Designing a minibinder against a Nostocales FeoA family protein

How does a helical binder cover a surface that is partly oily and partly charged? On this FeoA family protein from Nostocales, aromatic and aliphatic side chains lie among lysines, arginines and carboxylates. A partner has to shield nonpolar surface from water while leaving the charges paired or solvated.

The target sequence is: MFTPFSFTGCSLELLKPGEKGIIISCKTQDESIRKKLISMGITTGNSIILEQQFPSLIVKFNNISMTIDRQTARAIYVRVVDG

The starting design, a minibinder of 94 residues, is: SLEELEEDKKFVKKLRKLLKNGDLSREQMGRIWRILEERIAKYSGEEKEVEKSLEEFKDIFEEKSKKEIKNMLLRAADLLMSYVEYAEKIEKAQ

Modelled complex:
Amino acid sequence: MFTPFSFTGCSLELLKPGEKGIIISCKTQDESIRKKLISMGITTGNSIILEQQFPSLIVKFNNISMTIDRQTARAIYVRVVDG
Amino acid sequence: SLEELEEDKKFVKKLRKLLKNGDLSREQMGRIWRILEERIAKYSGEEKEVEKSLEEFKDIFEEKSKKEIKNMLLRAADLLMSYVEYAEKIEKAQ
Repeated sequence: MFTPFSFTGCSLELLKPGEKGIIISCKTQDESIRKKLISMGITTGNSIILEQQFPSLIVKFNNISMTIDRQTARAIYVRVVDG
Repeated sequence: SLEELEEDKKFVKKLRKLLKNGDLSREQMGRIWRILEERIAKYSGEEKEVEKSLEEFKDIFEEKSKKEIKNMLLRAADLLMSYVEYAEKIEKAQ
């Protein structure tokens, strides 16, 4: 998977609460994380919102809020959307 | 302790100033990334995962411009500050 650059691209873990990103790539060497990403339907082009950092990471994806562990969030790379 | 938390706050503020104002090499930015990951891992309880995390980030660093790496480092510094502020909130609630 090629990671196109934008000046705002970063892993999902690095978003601030309330920020929205467009998924540009997923990078992991961990098979369990890869399977989790597939089961969630994480694909390039979809949007994702970081809703909460603490006490646990909560994201909104496909209009569903869900808890995500830090290692999985780290594998998801997004272009930050101004908003 | 609150003293340790205040020390980490000062560290993050100093580091943000260096990142914003410094003319840093890629090698220097890589060392800063390691330091940030180690401190975040201290708060997240993931110290055993630091080397794996750094290795997974290696290819990303090689493909990014210095400007993009700087932006990622500033975001990582902000994340560390948020860990410190959350820990402070918990400490003060007790």

The binder initially meets the target through helices 3 and 4. Each trial swaps binder residues in the reference, meaning the best design so far, and is compared with it. Structures and binding outcomes here are computed predictions, not measurements.

Trial 1. Lys52→Arg with Tyr86→Leu gives a large predicted loss. In the reference, Lys52 forms a salt bridge with target Asp30, and Tyr86 rests against target Phe54 and Pro55. Arginine keeps the charge whereas leucine gives up the ring, making the second swap the likelier cause. However, neither is tested alone, and the variant cannot be placed reliably on the target.

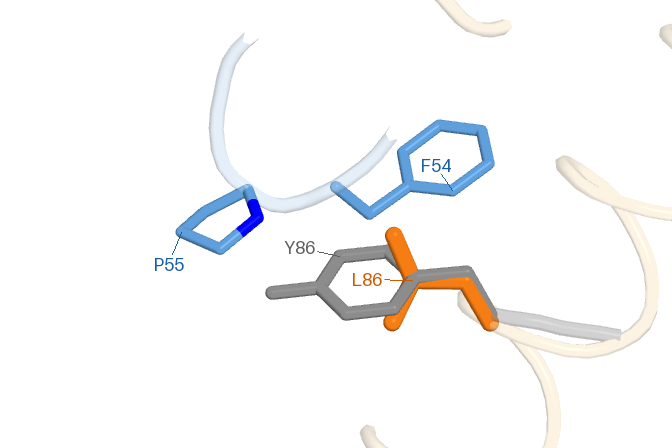
Tyr86→Leu beside target Phe54 and Pro55, with the variant overlaid on the earlier pose, the old side chain gray, the new one orange and target residues blue. Each close-up shows one of several predicted models, with close polar atoms joined by dashes; the description keeps to bonds found in a majority of the models.

Trial 2. With Ser44→Tyr and Ser82→Tyr, predicted binding is much weaker. Ser44 only grazes target Arg70, whereas Tyr44 lies against target Leu57 and Arg70 and hydrogen-bonds to the target backbone at Gln53. Position 82 leaves target Phe54 for Pro17. The binder shifts, and its Glu37 ends up near the like-charged target Glu13, suggesting that the added bulk does not fit the original arrangement.

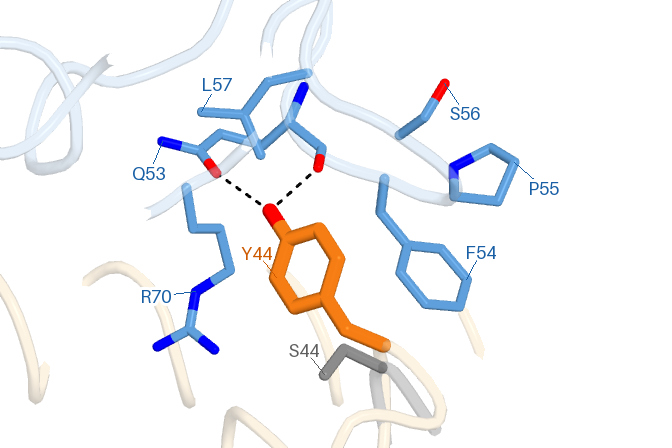
Ser44→Tyr near target Gln53, Leu57 and Arg70, with the old binder overlaid on the new pose.

Trial 3. Ser53→His leaves predicted binding about the same. The histidine, on helix 3, leans on target Arg74, which serine scarcely reaches. An added contact need not bring a net benefit, and the swap is not kept.

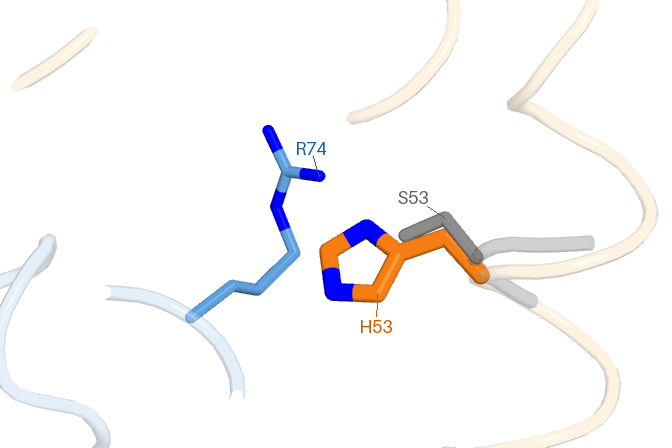
Ser53→His beside target Arg74.

Trial 4. Glu49→Tyr with Glu63→Ile, both on helix 3, is predicted to bind better and becomes the reference. Tyr49 settles against target Gln71, which glutamate only brushes. Position 63 goes from a marginal contact with target Lys27 to no stable partner. A flat ring covering the glutamine may explain the gain, though the pairing prevents assigning credit.

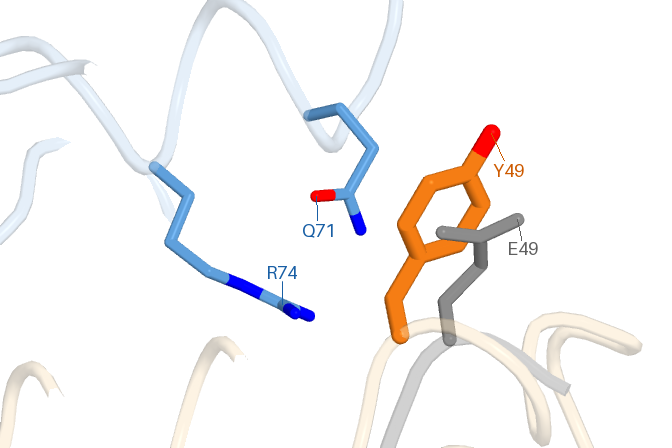
Glu49→Tyr beside target Gln71 and Arg74.

Trial 5. Glu46→Asp and Tyr83→Trp bring a predicted gain, and both are carried forward. The shorter Asp46 gives up a hydrogen bond to target Gln71. On helix 4, Trp83 keeps the packing against target Phe54 and Arg70 but lacks tyrosine's hydrogen bond to that arginine. One reading is that the broad indole suits an aromatic and a cationic neighbor well enough to outweigh the lost bonds.

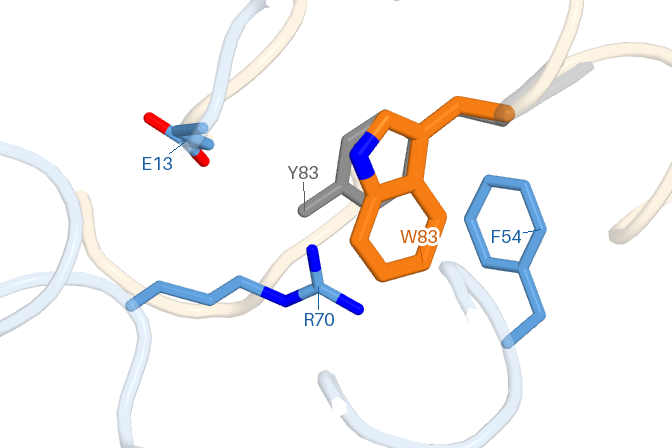
Tyr83→Trp among target Glu13, Phe54 and Arg70.

Trial 6. Ile63→Val is predicted to bind worse. In the current reference Ile63 just reaches target Phe7, while valine has no lasting target contact. Binder Arg75 also loses its packing against target Cys10. The shorter reach may matter, but so faint a contact explains little.

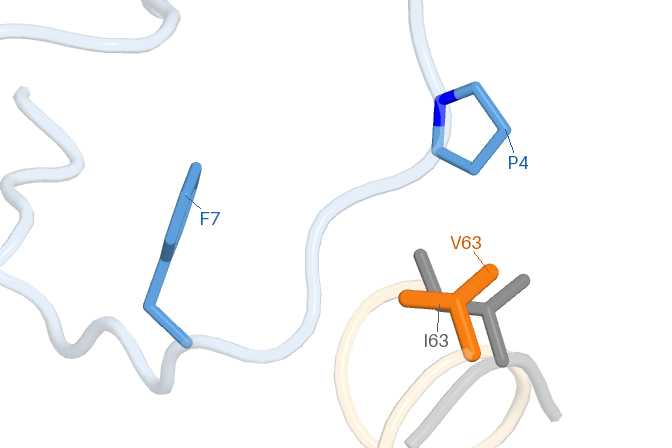
Ile63→Val near target Pro4 and Phe7.

Trial 7. Combining Asp46→Glu with Arg75→Ser produces a large predicted loss, with no dependable binding geometry. Asp46 only skims the target, but Arg75 on helix 4 lies along target Cys10 and Leu14, hydrogen-bonds to that leucine's backbone and pairs with target Glu19. Serine has neither the length nor the charge for this. Since earlier references accommodate Glu46, suspicion falls on position 75.

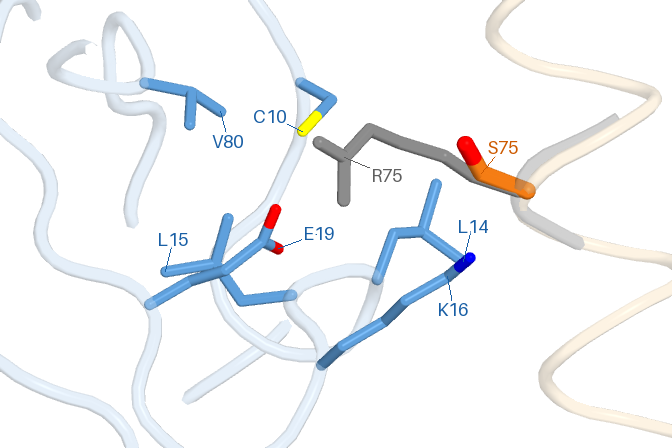
Arg75→Ser near target Cys10, Leu14 and Glu19, with the variant overlaid on the earlier pose.

Trial 8. After Phe61→Met and Ile63→Glu, predicted binding is essentially unchanged, and the reference stays. Neither residue at position 61 steadily touches the target. Glu63 replaces a light touch on target Phe7 with a salt bridge to target Lys27, while binder Lys52 loses its bridge to target Asp30. These changes may cancel.

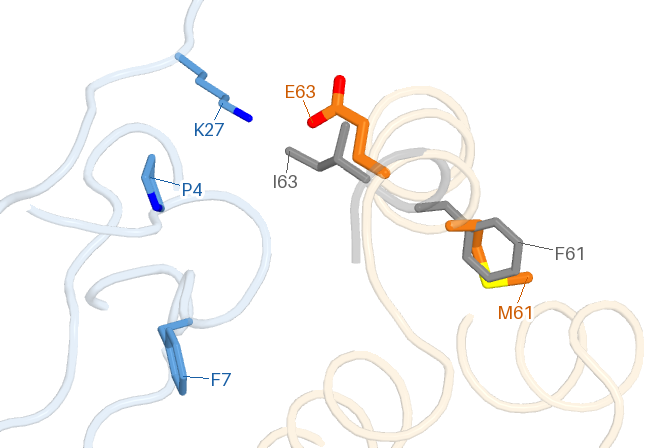
Ile63→Glu and Phe61→Met with target Pro4, Phe7 and Lys27.

Trial 9. Ile40→Glu, on helix 2, makes no appreciable difference to predicted binding and is not kept. A glancing contact with target Arg74 becomes a salt bridge, but the new carboxylate also sits near target Glu13. Repulsion plausibly offsets attraction, a common difficulty where opposite charges lie side by side.

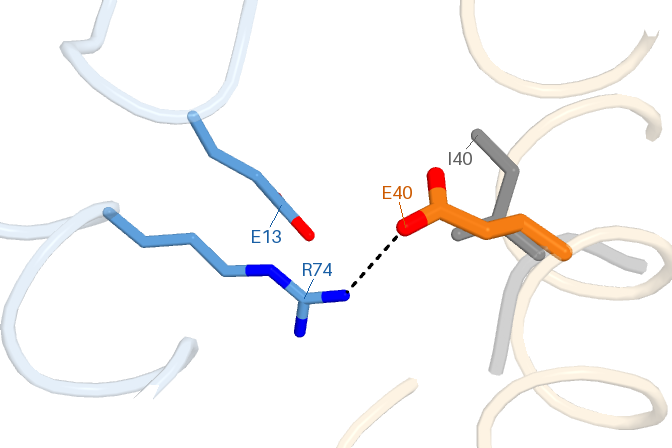
Ile40→Glu near target Glu13 and Arg74.

Trial 10. Glu37→Lys with Tyr86→Leu is predicted to bind far worse, and the variant's placement is uncertain. Glu37 on helix 2 pairs with target Arg74 in the reference, so lysine could turn attraction into repulsion. Leucine removes the ring that meets target Phe54 and Pro55. Either swap could hurt, although Leu86 also features in the first trial's loss.

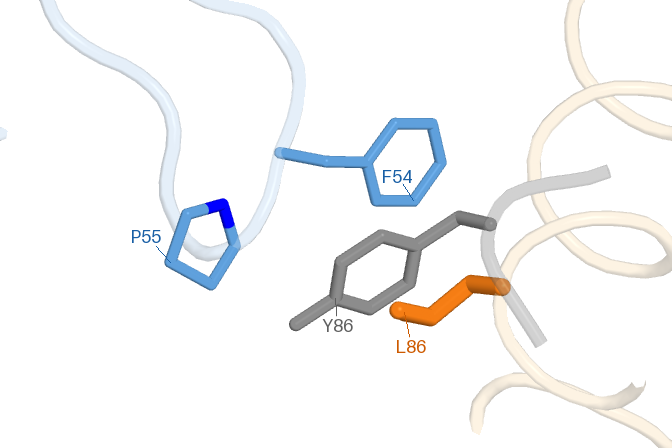
Tyr86→Leu with target Phe54 and Pro55.

Trial 11. Trp83→Phe and Tyr86→Phe make predicted binding much weaker. Phe86 retains the contacts with target Phe54 and Pro55, but Phe83 loses tryptophan's hold on target Phe54 and Arg70. This suggests that aromatic character alone is insufficient at position 83, though the missing hydroxyl at 86 may also count.

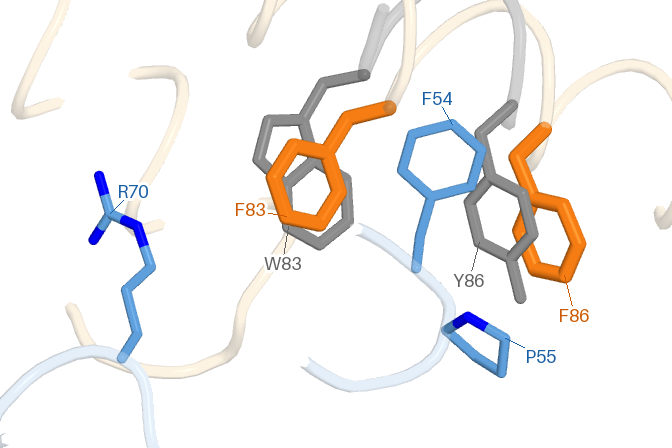
Tyr86→Phe and Trp83→Phe beside target Phe54, Pro55 and Arg70.

Trial 12. Lys64→Met yields a predicted gain and sets a new reference. In the loop between helices 3 and 4, lysine hydrogen-bonds to the backbone of target Gly9, whereas methionine nestles against target Phe7. Its flexible, nonpolar side chain probably suits that ring. Elsewhere, binder Leu79 adds contacts with target Leu14 and Gln53, and binder Asp46 takes over from Glu37 as the partner of target Arg74. Here the credit belongs to a single swap.

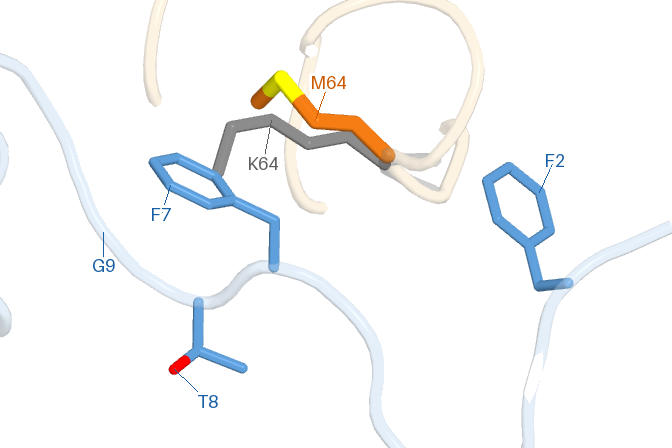
Lys64→Met near target Phe2, Phe7, Thr8 and Gly9.

Trial 13. With Glu56→Asp on helix 3, predicted binding is weaker. Both residues touch target Thr28 and hydrogen-bond to the backbone of target Gln29. Aspartate adds a hydrogen bond to the threonine but stops packing against the glutamine, and binder Ile60 parts from target Lys27. The lost packing appears to be worth more than the new bond.

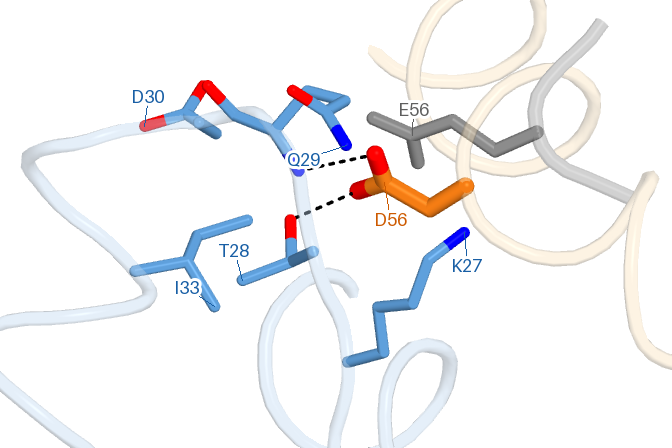
Glu56→Asp beside target Lys27, Thr28, Gln29 and Asp30.

Trial 14. Asp46→Asn together with Leu79→Pro causes a large predicted loss, and no convincing complex emerges. Asparagine lacks the charge that pairs with target Arg74. Proline replaces a side chain that fits against target Glu13, Leu14 and Gln53 and, having no backbone NH, may also distort helix 4. The effects cannot be separated.

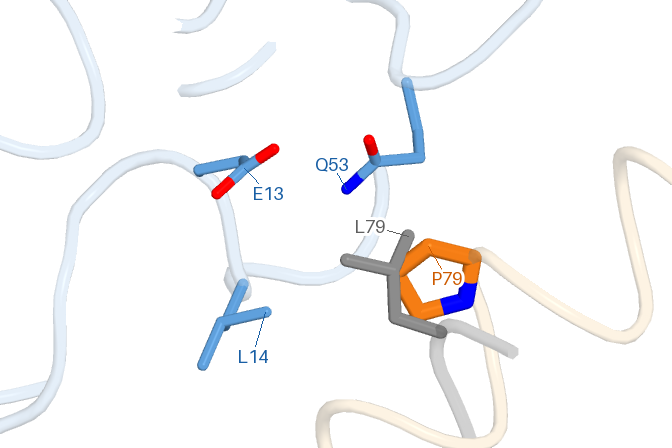
Leu79→Pro near target Glu13, Leu14 and Gln53.

Trial 15. A variant carrying Trp83→Ala and Tyr86→Val is predicted to bind much worse. Both smaller residues still touch target Phe54, but position 83 loses target Arg70 and position 86 loses target Pro55. Binder Ser82 also leaves the phenylalanine. This patch seems to need broad coverage, which small side chains cannot supply.

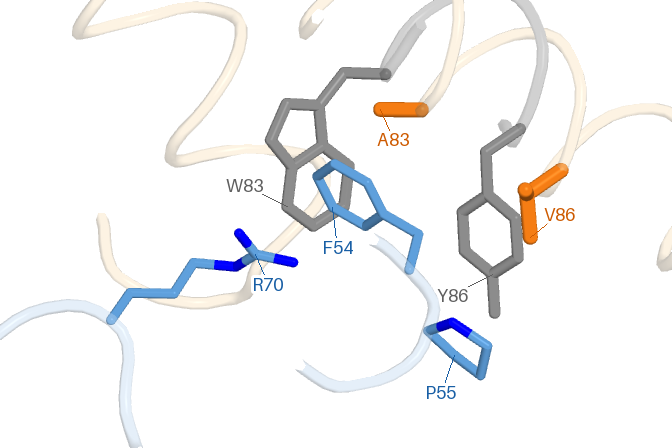
Tyr86→Val and Trp83→Ala beside target Phe54, Pro55 and Arg70.

Trial 16. Glu37→Met with Trp83→Tyr results in a predicted loss. Position 37 gives up only a faint contact with target Arg74. Tyr83 still meets target Phe54, but hydrogen-bonds to target Arg70 instead of packing against it. Read alongside trial 5, this supports a preference for tryptophan, although neither trial isolates it.

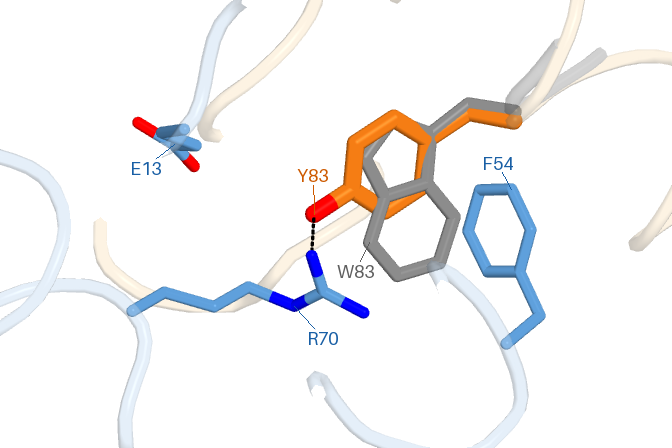
Trp83→Tyr among target Glu13, Phe54 and Arg70.

Trial 17. Glu56→Phe and Ala76→Ile weaken predicted binding. Ile76 on helix 4 makes fuller contact with target Leu14 than alanine does. Phe56, however, abandons target Thr28 and Gln29, including the backbone hydrogen bond, for target Lys27, which binder Ile60 no longer packs against. As in trial 13, disturbing the fit along this target loop is a plausible cause.

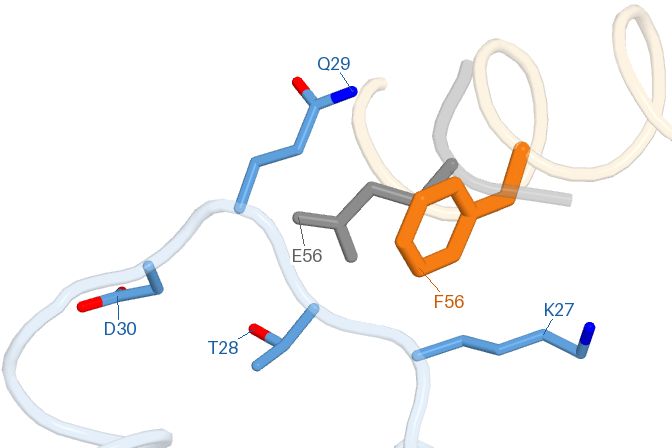
Glu56→Phe beside target Lys27, Thr28, Gln29 and Asp30.

Trial 18. Arg75→Tyr with Tyr86→Glu gives a large predicted loss and no trustworthy placement. Tyrosine cannot reproduce arginine's salt bridge to target Glu19, and glutamate puts a charge where a ring covers target Phe54 and Pro55. Both mismatches may contribute.

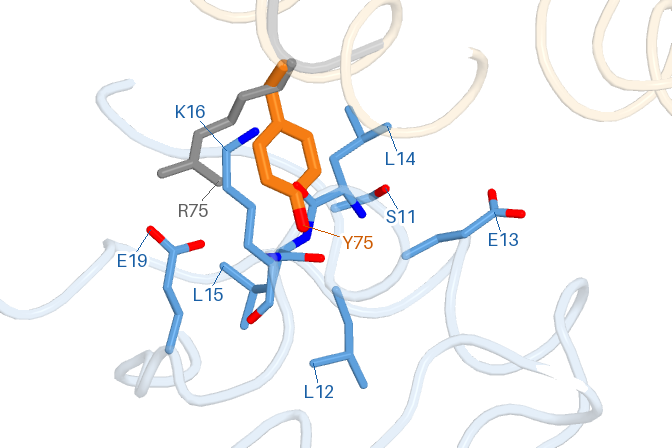
Arg75→Tyr near target Leu14, Lys16 and Glu19, with the variant overlaid on the earlier pose.

The best design overall comes from trial 12 and is predicted to bind far better than the start. It carries Glu46→Asp, Glu49→Tyr, Glu63→Ile, Lys64→Met and Tyr83→Trp, and its interface is modelled with confidence.

Its sequence is: SLEELEEDKKFVKKLRKLLKNGDLSREQMGRIWRILEERIAKYSGDEKYVEKSLEEFKDIFEIMSKKEIKNMLLRAADLLMSWVEYAEKIEKAQ

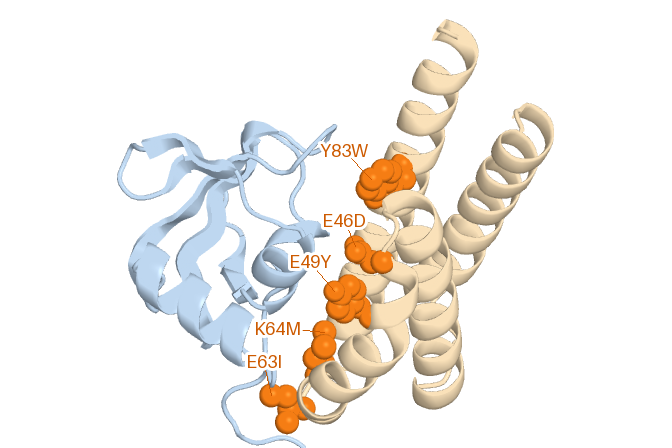
The whole final complex, with the target pale blue, the binder pale orange and the side chains that differ from the start as orange spheres.

What does this target want? On binder helix 4, the predictions favor large aromatics around target Phe54: tryptophan at 83, which also covers target Arg70, and tyrosine at 86, which also covers target Pro55. They favor keeping the long, cationic Arg75 for target Leu14 and Glu19, and the helix-compatible, nonpolar Leu79. These preferences all rest on paired swaps.

On helix 3 and the following loop, single swaps support methionine at 64 against target Phe7, the full length of glutamate at 56 along target Thr28 and Gln29, and isoleucine over valine at 63, although glutamate there is tolerated alongside Met61. Tyr49 against target Gln71 is a plausible contributor. The modelled salt bridges join binder Asp46, Lys52, Asp59 and Asp78 to target Arg74, Asp30, Lys27 and Lys16, respectively.

The predictions argue against shrinking the helix 4 aromatics, replacing Arg75, putting proline in that helix, or placing bulky rings at binder positions 44 and 82 together. They favor preserving existing packing over trading it for an extra hydrogen bond.